A nanobody interface with Coil containing protein

An isoleucine on one helix of the target, Coil containing protein, lay at the heart of the binding site, within reach of both the first and third binding loops of a 120-residue nanobody. Glutamates flanked it on the helix, and a stretch bearing aromatic and charged side chains lay alongside.

Target sequence: MIAARFTQRANTITHKVANMNMKNFEYQHLPPHLQEISKPIGELAIAMNESLPDGEEKEIGLRKLLEAKDCLVRSKLGN

Starting nanobody: QVQLQESGGGSVQAGGSLRLSCVASGSFYIISRMDWYRQAPGKQRELVAGINILLITNYGDFVKGRFTISRDNAKNTVYLQMDSLKPEDTAVYYCAARESKFGEPPEDYWGHGTQVTVSS

The predicted pose of the binder on its target:
Amino acid sequence: MIAARFTQRANTITHKVANMNMKNFEYQHLPPHLQEISKPIGELAIAMNESLPDGEEKEIGLRKLLEAKDCLVRSKLGN
Amino acid sequence: QVQLQESGGGSVQAGGSLRLSCVASGSFYIISRMDWYRQAPGKQRELVAGINILLITNYGDFVKGRFTISRDNAKNTVYLQMDSLKPEDTAVYYCAARESKFGEPPEDYWGHGTQVTVSS
């Protein structure tokens, strides 16, 4: 029975369940034309990560958002 | 580092209005959220209103539609329009900002506060 900060164990141990790494949303190193796509998505990711409770659904949602960003960036590159 | 400067405080009669402003300056990455807090003498600091980079807002229960928070992302400035002011709104109002970076813990910064005084 694990309370929260409880769910510190959950945060640490869910590293085994493939936690979403927010580092992957970083965009400042990208050329400006790719930042047109990656910047609004990175800002959305930060806003959602900070406003929503920790949990499996947030992790899945952020992973899907990252996948969408990568696809849209590839689309801009003509792939 | 983020520096926050509040302005727009002052004295007003009950039923009046004031508009507070807070400008974030300095060297920073993303200001993901900006908030107004207030503290009256002998009381705990309490959230008045907050707004994130997507312009999504939240308000303390005592506000009851009287205050409106807004944000200009291009100027890194947050505003608090305060209408229908009551003597109970007398407090020091503080701006707070959260700086966020990808893959690192966010950092919170506070302004020096601006006095709002509402007389009967």

All structures were modelled, and every verdict on binding was a prediction drawn from them, not a measurement. Numbering is sequential along each chain rather than by antibody convention, and the binding loops are called CDR1 to CDR3. Each mutant was built from, and compared with, the best design so far, the incumbent. Replacements were always in the nanobody, and the residues they touched belonged to the target.

1. The first mutant changed tyrosine 29 to threonine, leucine 54 to serine, arginine 98 to leucine and glycine 103 to serine. Tyr29 had rested on target Gln28 and Leu54 on Leu44 and Ala47, while Arg98 grazed Glu50 and Gly103 grazed Met22 and Lys23. The predicted effect was strongly negative. No reliable binding mode emerged; a polar serine facing a hydrophobic patch was one possible cause.

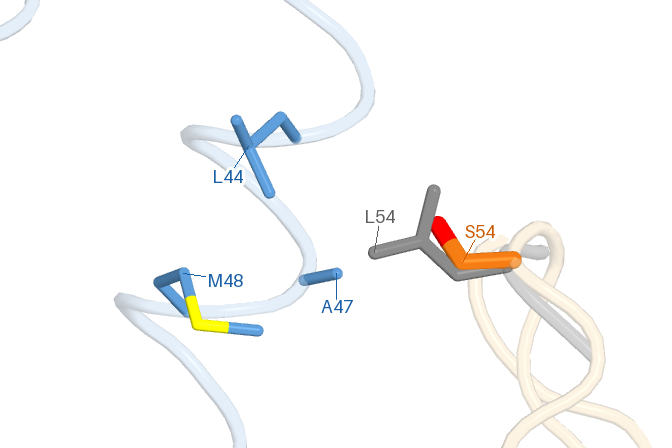
Leucine 54 to serine near target Leu44, Ala47 and Met48, superposed on the earlier pose, with the old side chain gray, the new orange and the target's residues blue. Each close-up shows one of several predicted models, with close polar atoms joined by dashes; the discussion ignores those that don't recur across predictions.

2. Leucine 55, which had no stable contact, went to glycine, and glycine 103, at the edge of target Met22 and Lys23, went to arginine. The modelled interface improved, and this mutant became the incumbent. In a shifted pose, Arg103 lay against Lys23 and Glu26 and formed a salt bridge with the latter, which probably outweighed repulsion from the lysine. Gly55 touched nothing steadily.

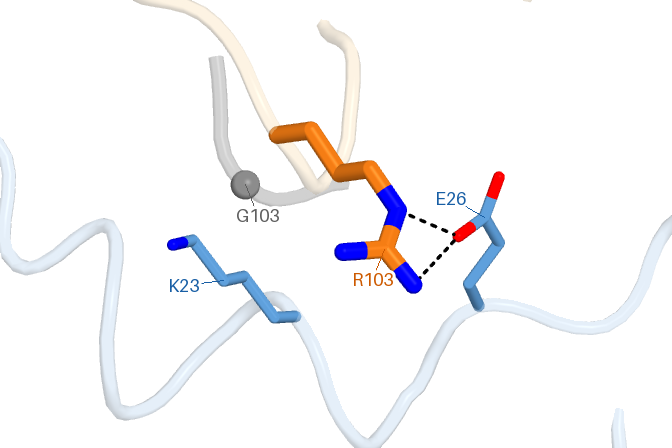
Glycine 103 to arginine beside target Lys23 and Glu26, with the old binder superposed on the new pose.

3. Asparagine 52, which brushed target Ala47, and arginine 98, now resting on Ile2, both became leucine. The mutant underperformed severely in silico and could not be placed with confidence. Both mutants carrying Leu98 had now lost their pose, although neither isolated it.

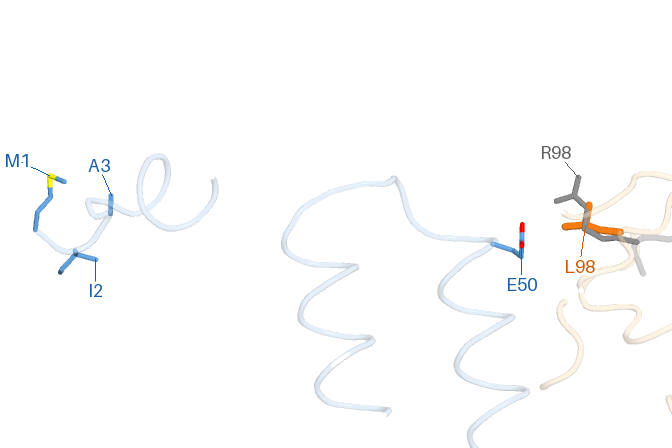
Arginine 98 to leucine near target Ile2, Ala3 and Glu50.

4. Tyrosine 29 to lysine was paired with isoleucine 53 to tyrosine; the old side chains had lain against target Gln28 and Glu43, respectively. The modelled interface deteriorated sharply, leaving no dependable pose. A bulky ring may have fitted poorly against the helix.

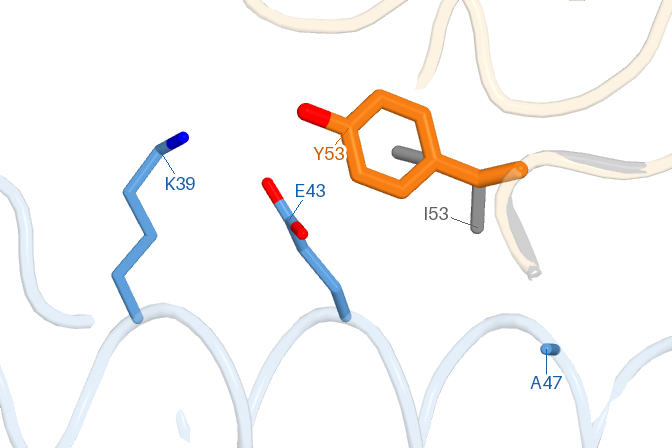
Isoleucine 53 to tyrosine near target Lys39, Glu43 and Ala47, superposed on the earlier pose.

5. This mutant took isoleucine 53 to arginine, leucine 54 to isoleucine, phenylalanine 102 to leucine and aspartate 108 to lysine. Ile53 had touched target Glu43, Leu54 had touched Leu44 and Ala47, and Asp108 had touched Ile2. Phe102, in CDR3, had nestled among Met22, Phe25, Glu26, Tyr27, Gly42 and Ile46. A large negative effect was predicted. With the pose uncertain, no single cause could be identified.

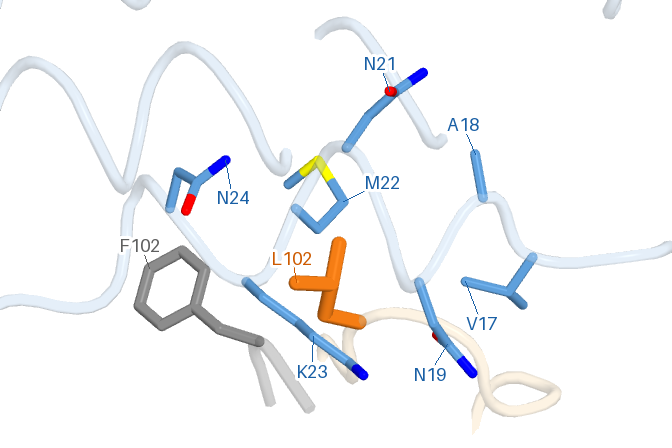
Phenylalanine 102 to leucine near target Asn19, Met22 and Lys23, superposed on the earlier pose.

6. Phenylalanine 102 to leucine, in that same pocket, was combined with aspartate 108 to glutamate, beside target Ile2. The mutant fell far short of the incumbent in silico. The pose moved: Leu102 gained Lys23 but lost Tyr27 and Gly42, Glu108 left Ile2, and nanobody Ser100 left Ile46. A new salt bridge from nanobody Arg98 to target Glu50 did not compensate. Leucine probably filled the pocket less well than a flat ring.

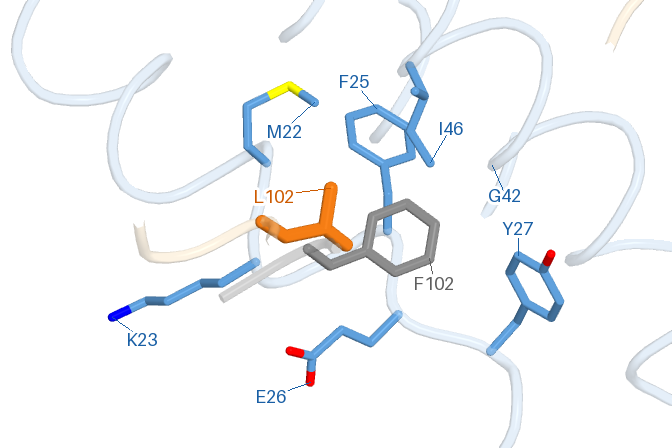
Phenylalanine 102 to leucine among target Met22, Phe25, Tyr27, Gly42 and Ile46.

7. In CDR1, phenylalanine 28, without a stable partner, went to asparagine, and tyrosine 29, on target Gln28, went to glycine. The predicted effect was positive, and both replacements were kept. Each new residue only skimmed Gln28, so the contacts did not explain the gain, but the tyrosine's packing was evidently dispensable.

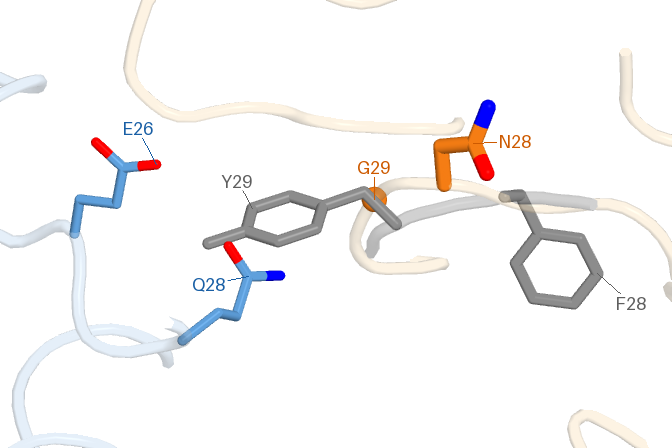
Tyrosine 29 to glycine and phenylalanine 28 to asparagine near target Glu26 and Gln28.

8. Leucine 54, on target Leu44 and Ala47, and isoleucine 56, which had no regular contact, were both shortened to valine. The modelled interface scored about level, and the incumbent stood. Val54 kept both partners, suggesting that a smaller hydrophobic group sufficed, while a shift in pose drew nanobody Asp35 and Asp108 off target Ile2.

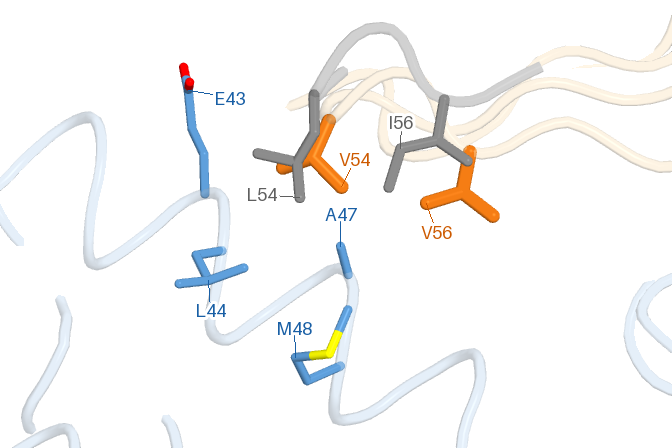
Leucine 54 to valine and isoleucine 56 to valine near target Leu44, Ala47 and Met48.

9. Leucine 54 to valine, at the same patch, came with glutamate 104 to lysine, at the fringe of target Asn19. The predicted effect was neutral, and neither was adopted. Val54 again held its partners and Lys104 found none. Nanobody Arg33, Asp35 and Asp108 slipped off target Ile2, suggesting that those contacts mattered little.

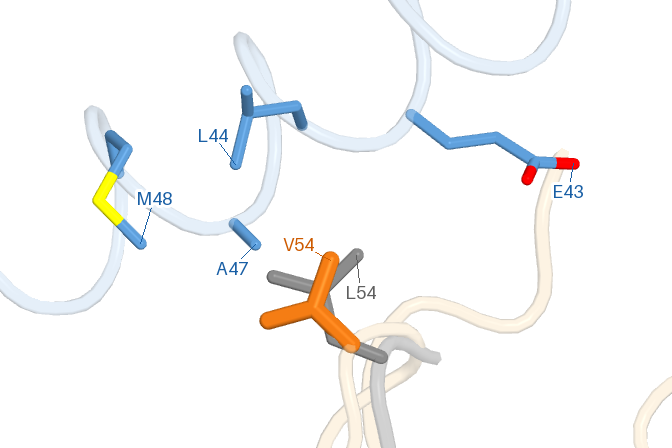
Leucine 54 to valine facing target Leu44, Ala47 and Met48.

10. Isoleucine 30 to valine and leucine 54 to valine joined threonine 57 to tyrosine and proline 106 to alanine. Ile30 had met target Tyr27 and Ile46, Leu54 had covered Leu44 and Ala47, Thr57 had no steady partner, and Pro106 grazed Glu50. The mutant outperformed the incumbent in silico and replaced it. Val30 kept only Ile46, nanobody Asp35 left Ile2, and the other replacements altered no contacts, so the gain went unexplained. Val54, present in both neutral mutants, was an unlikely source.

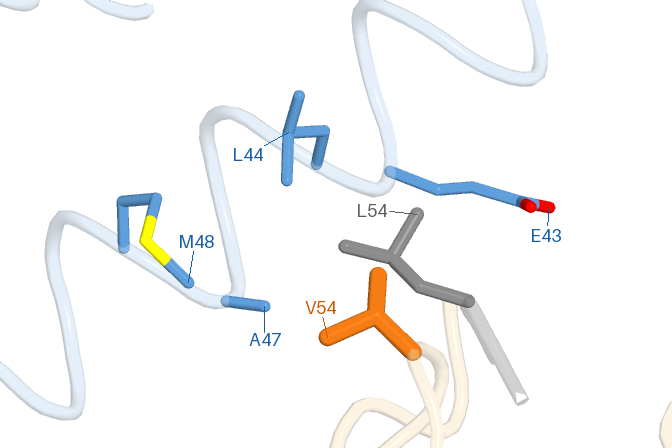
Leucine 54 to valine near target Glu43, Leu44 and Ala47.

11. Serine 32 went to threonine, isoleucine 53 to valine, arginine 98 to glutamine and arginine 103 to serine. Ser32 had hydrogen-bonded to target Glu50, Ile53 had rested on Glu43 and Arg98 on Ile2, and Arg103 had engaged Lys23 and Glu26. The modelled interface deteriorated greatly, with no trustworthy pose. Serine could not maintain the salt bridge, though any of these replacements might have contributed.

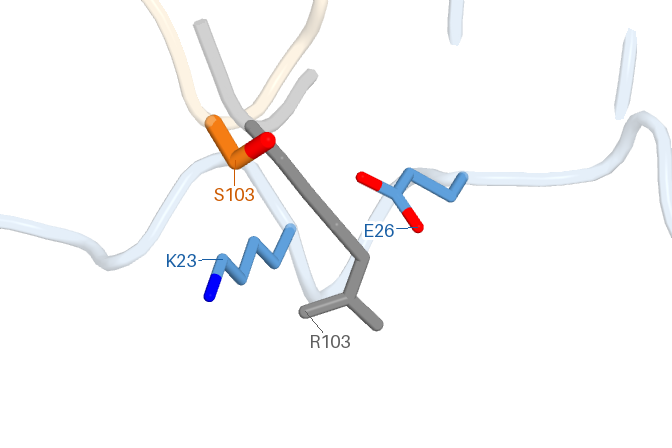
Arginine 103 to serine beside target Lys23 and Glu26.

12. Serine 100, which lay on target Ile46 and hydrogen-bonded to Glu50, became alanine, and aspartate 108, by now only brushing Ile2, became glycine. The predicted effect was negative. Ala100 kept Ile46 but had no hydroxyl to offer Glu50, the likeliest cost. Gly108 made no stable contact, and nanobody Phe102 lost target Gly42.

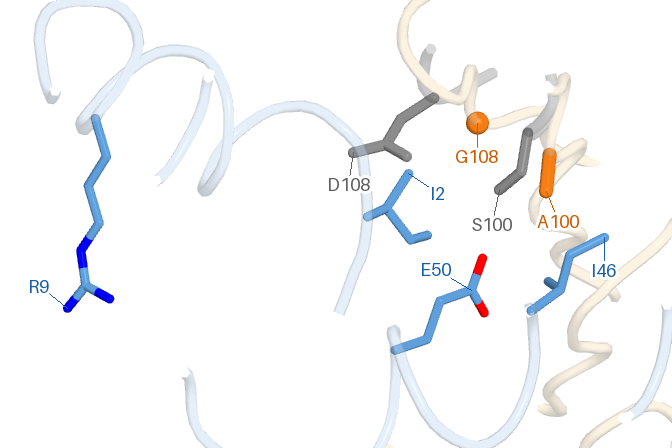
Serine 100 to alanine and aspartate 108 to glycine near target Ile2, Ile46 and Glu50.

13. Starting residues were restored by changing asparagine 28 to phenylalanine, valine 30 to isoleucine, valine 54 to leucine and arginine 103 to glycine. The outgoing residues had touched, in order, target Gln28 (faintly), Ile46, the Leu44–Ala47 patch, and Lys23 with Glu26. This mutant underperformed in silico. Ile30 regained Tyr27, but the pose shifted, the salt bridge vanished, and a backbone hydrogen bond between nanobody Phe102 and target Lys23 broke. Those polar losses probably dominated.

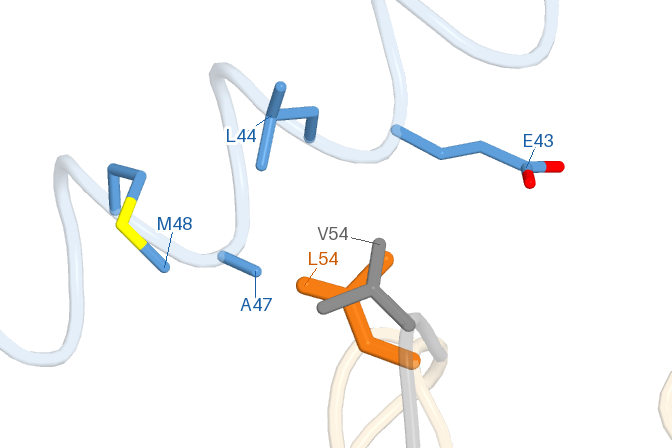
Valine 54 to leucine near target Leu44, Ala47 and Met48.

14. Serine 32, a hydrogen-bond partner of target Glu50, went to threonine, and phenylalanine 102, in the pocket, went to isoleucine. The predicted effect was heavily negative. Thr32 kept the bond, but Ile102 lost Tyr27, Gly42 and the backbone link to Lys23. The nanobody shifted, its Ile53 and Val54 leaving their helix partners as its Asn52 reached target Ser51. The missing ring was the more plausible cause.

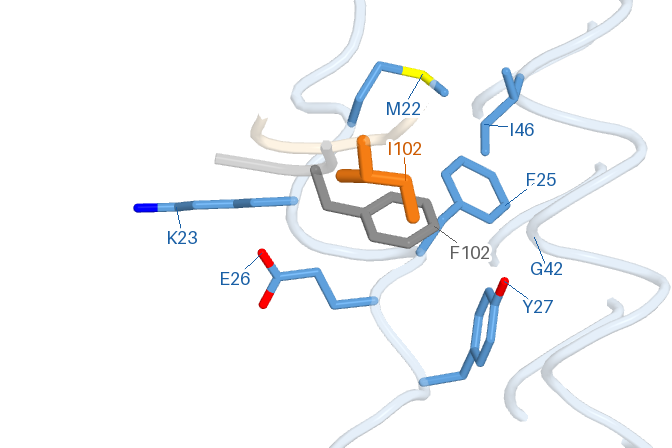
Phenylalanine 102 to isoleucine among target Met22, Phe25, Tyr27 and Ile46.

15. Phenylalanine 102 to leucine, again in the pocket, accompanied glutamate 104 to tyrosine, where the glutamate had skimmed target Asn19. A steep deterioration of the modelled interface followed. Leu102 lost the same contacts as isoleucine had, Tyr104 found no partner, and nanobody Ser100 slid off target Ile46. The recurring pattern suggested that the ring anchored CDR3.

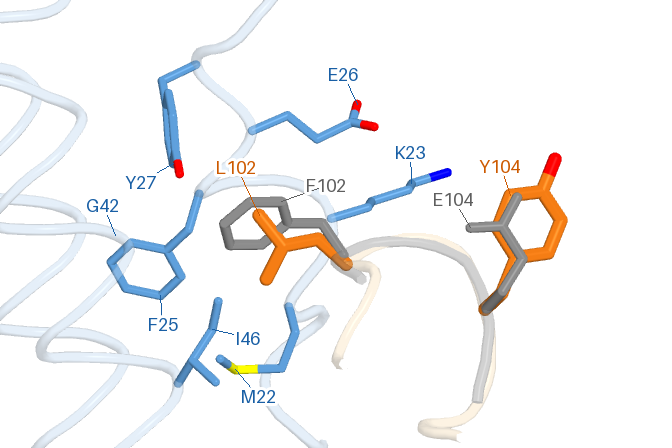
Phenylalanine 102 to leucine and glutamate 104 to tyrosine near target Met22, Phe25, Tyr27 and Ile46.

16. Arginine 33 to glycine and asparagine 58 to serine, both without steady contacts, were combined with asparagine 52 to threonine, next to target Ala47, and isoleucine 53 to histidine, on Glu43. In silico, the mutant underperformed by a wide margin. Its placement was unresolved, as with every mutant that replaced Ile53, although that residue was never changed alone.

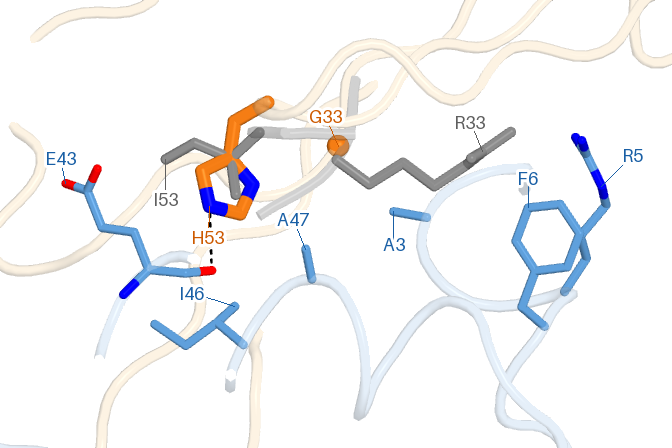
Isoleucine 53 to histidine and arginine 33 to glycine near target Phe6, Glu43, Ile46 and Ala47.

17. Aspartate 35, no longer in steady contact, went to tyrosine, and arginine 103, on target Lys23 and Glu26, went to phenylalanine. The predicted effect was large and negative. Phe103 touched both residues but formed no salt bridge, and the shifted pose separated nanobody Ser100 from target Ile46. Charge seemed more useful here than bulk, though Tyr35, still without a partner, could have shared the cost.

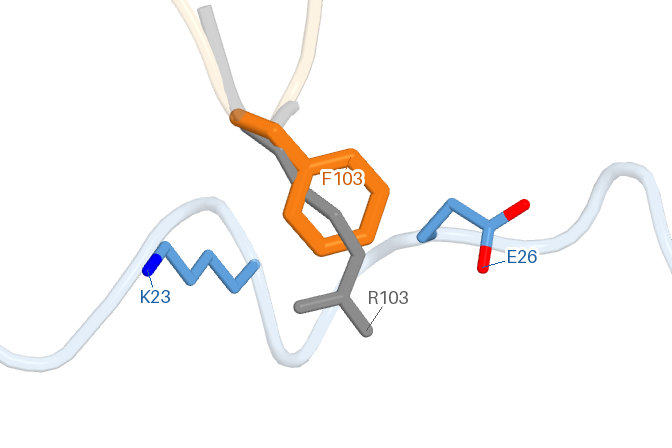
Arginine 103 to phenylalanine beside target Lys23 and Glu26.

The best design was mutant 10, which carried forward the replacements of mutants 2 and 7. It far outperformed the starting nanobody in silico, and its interface was predicted with confidence.

Final nanobody: QVQLQESGGGSVQAGGSLRLSCVASGSNGVISRMDWYRQAPGKQRELVAGINIVGIYNYGDFVKGRFTISRDNAKNTVYLQMDSLKPEDTAVYYCAARESKFREPAEDYWGHGTQVTVSS

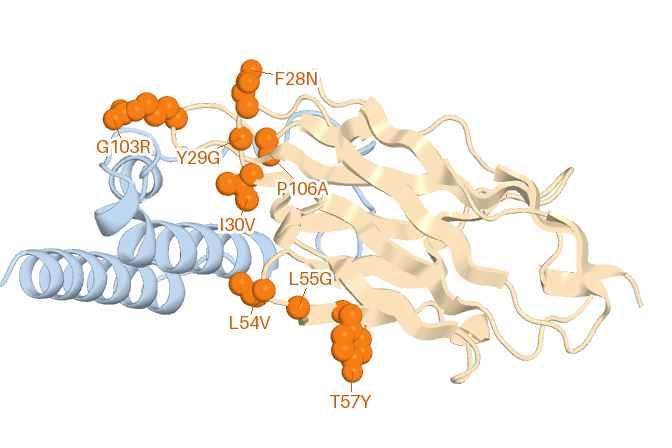
The final complex, with the target pale blue, the nanobody pale orange and the side chains that differ from the start as orange spheres.

The predictions favored a binder with an aromatic ring at position 102, filling the target pocket lined by Met22, Phe25, Glu26, Tyr27, Gly42 and Ile46, and an arginine at 103 to pair with target Glu26. Small hydroxyl side chains at 32 and 100 suited target Glu50. Compact hydrophobic residues suited the rest of the helix: valine at 30 on Ile46, isoleucine at 53 on Glu43, and valine or leucine at 54 on Leu44 and Ala47. The nanobody needed no aromatic ring at 28 or 29. The models argued against aliphatic residues at 102, removal of the charge at 103 or the hydroxyl at 100, and, more tentatively, replacement of nanobody Asn52, Ile53 or Arg98. Because replacements always came in groups, each of these preferences remained an inference.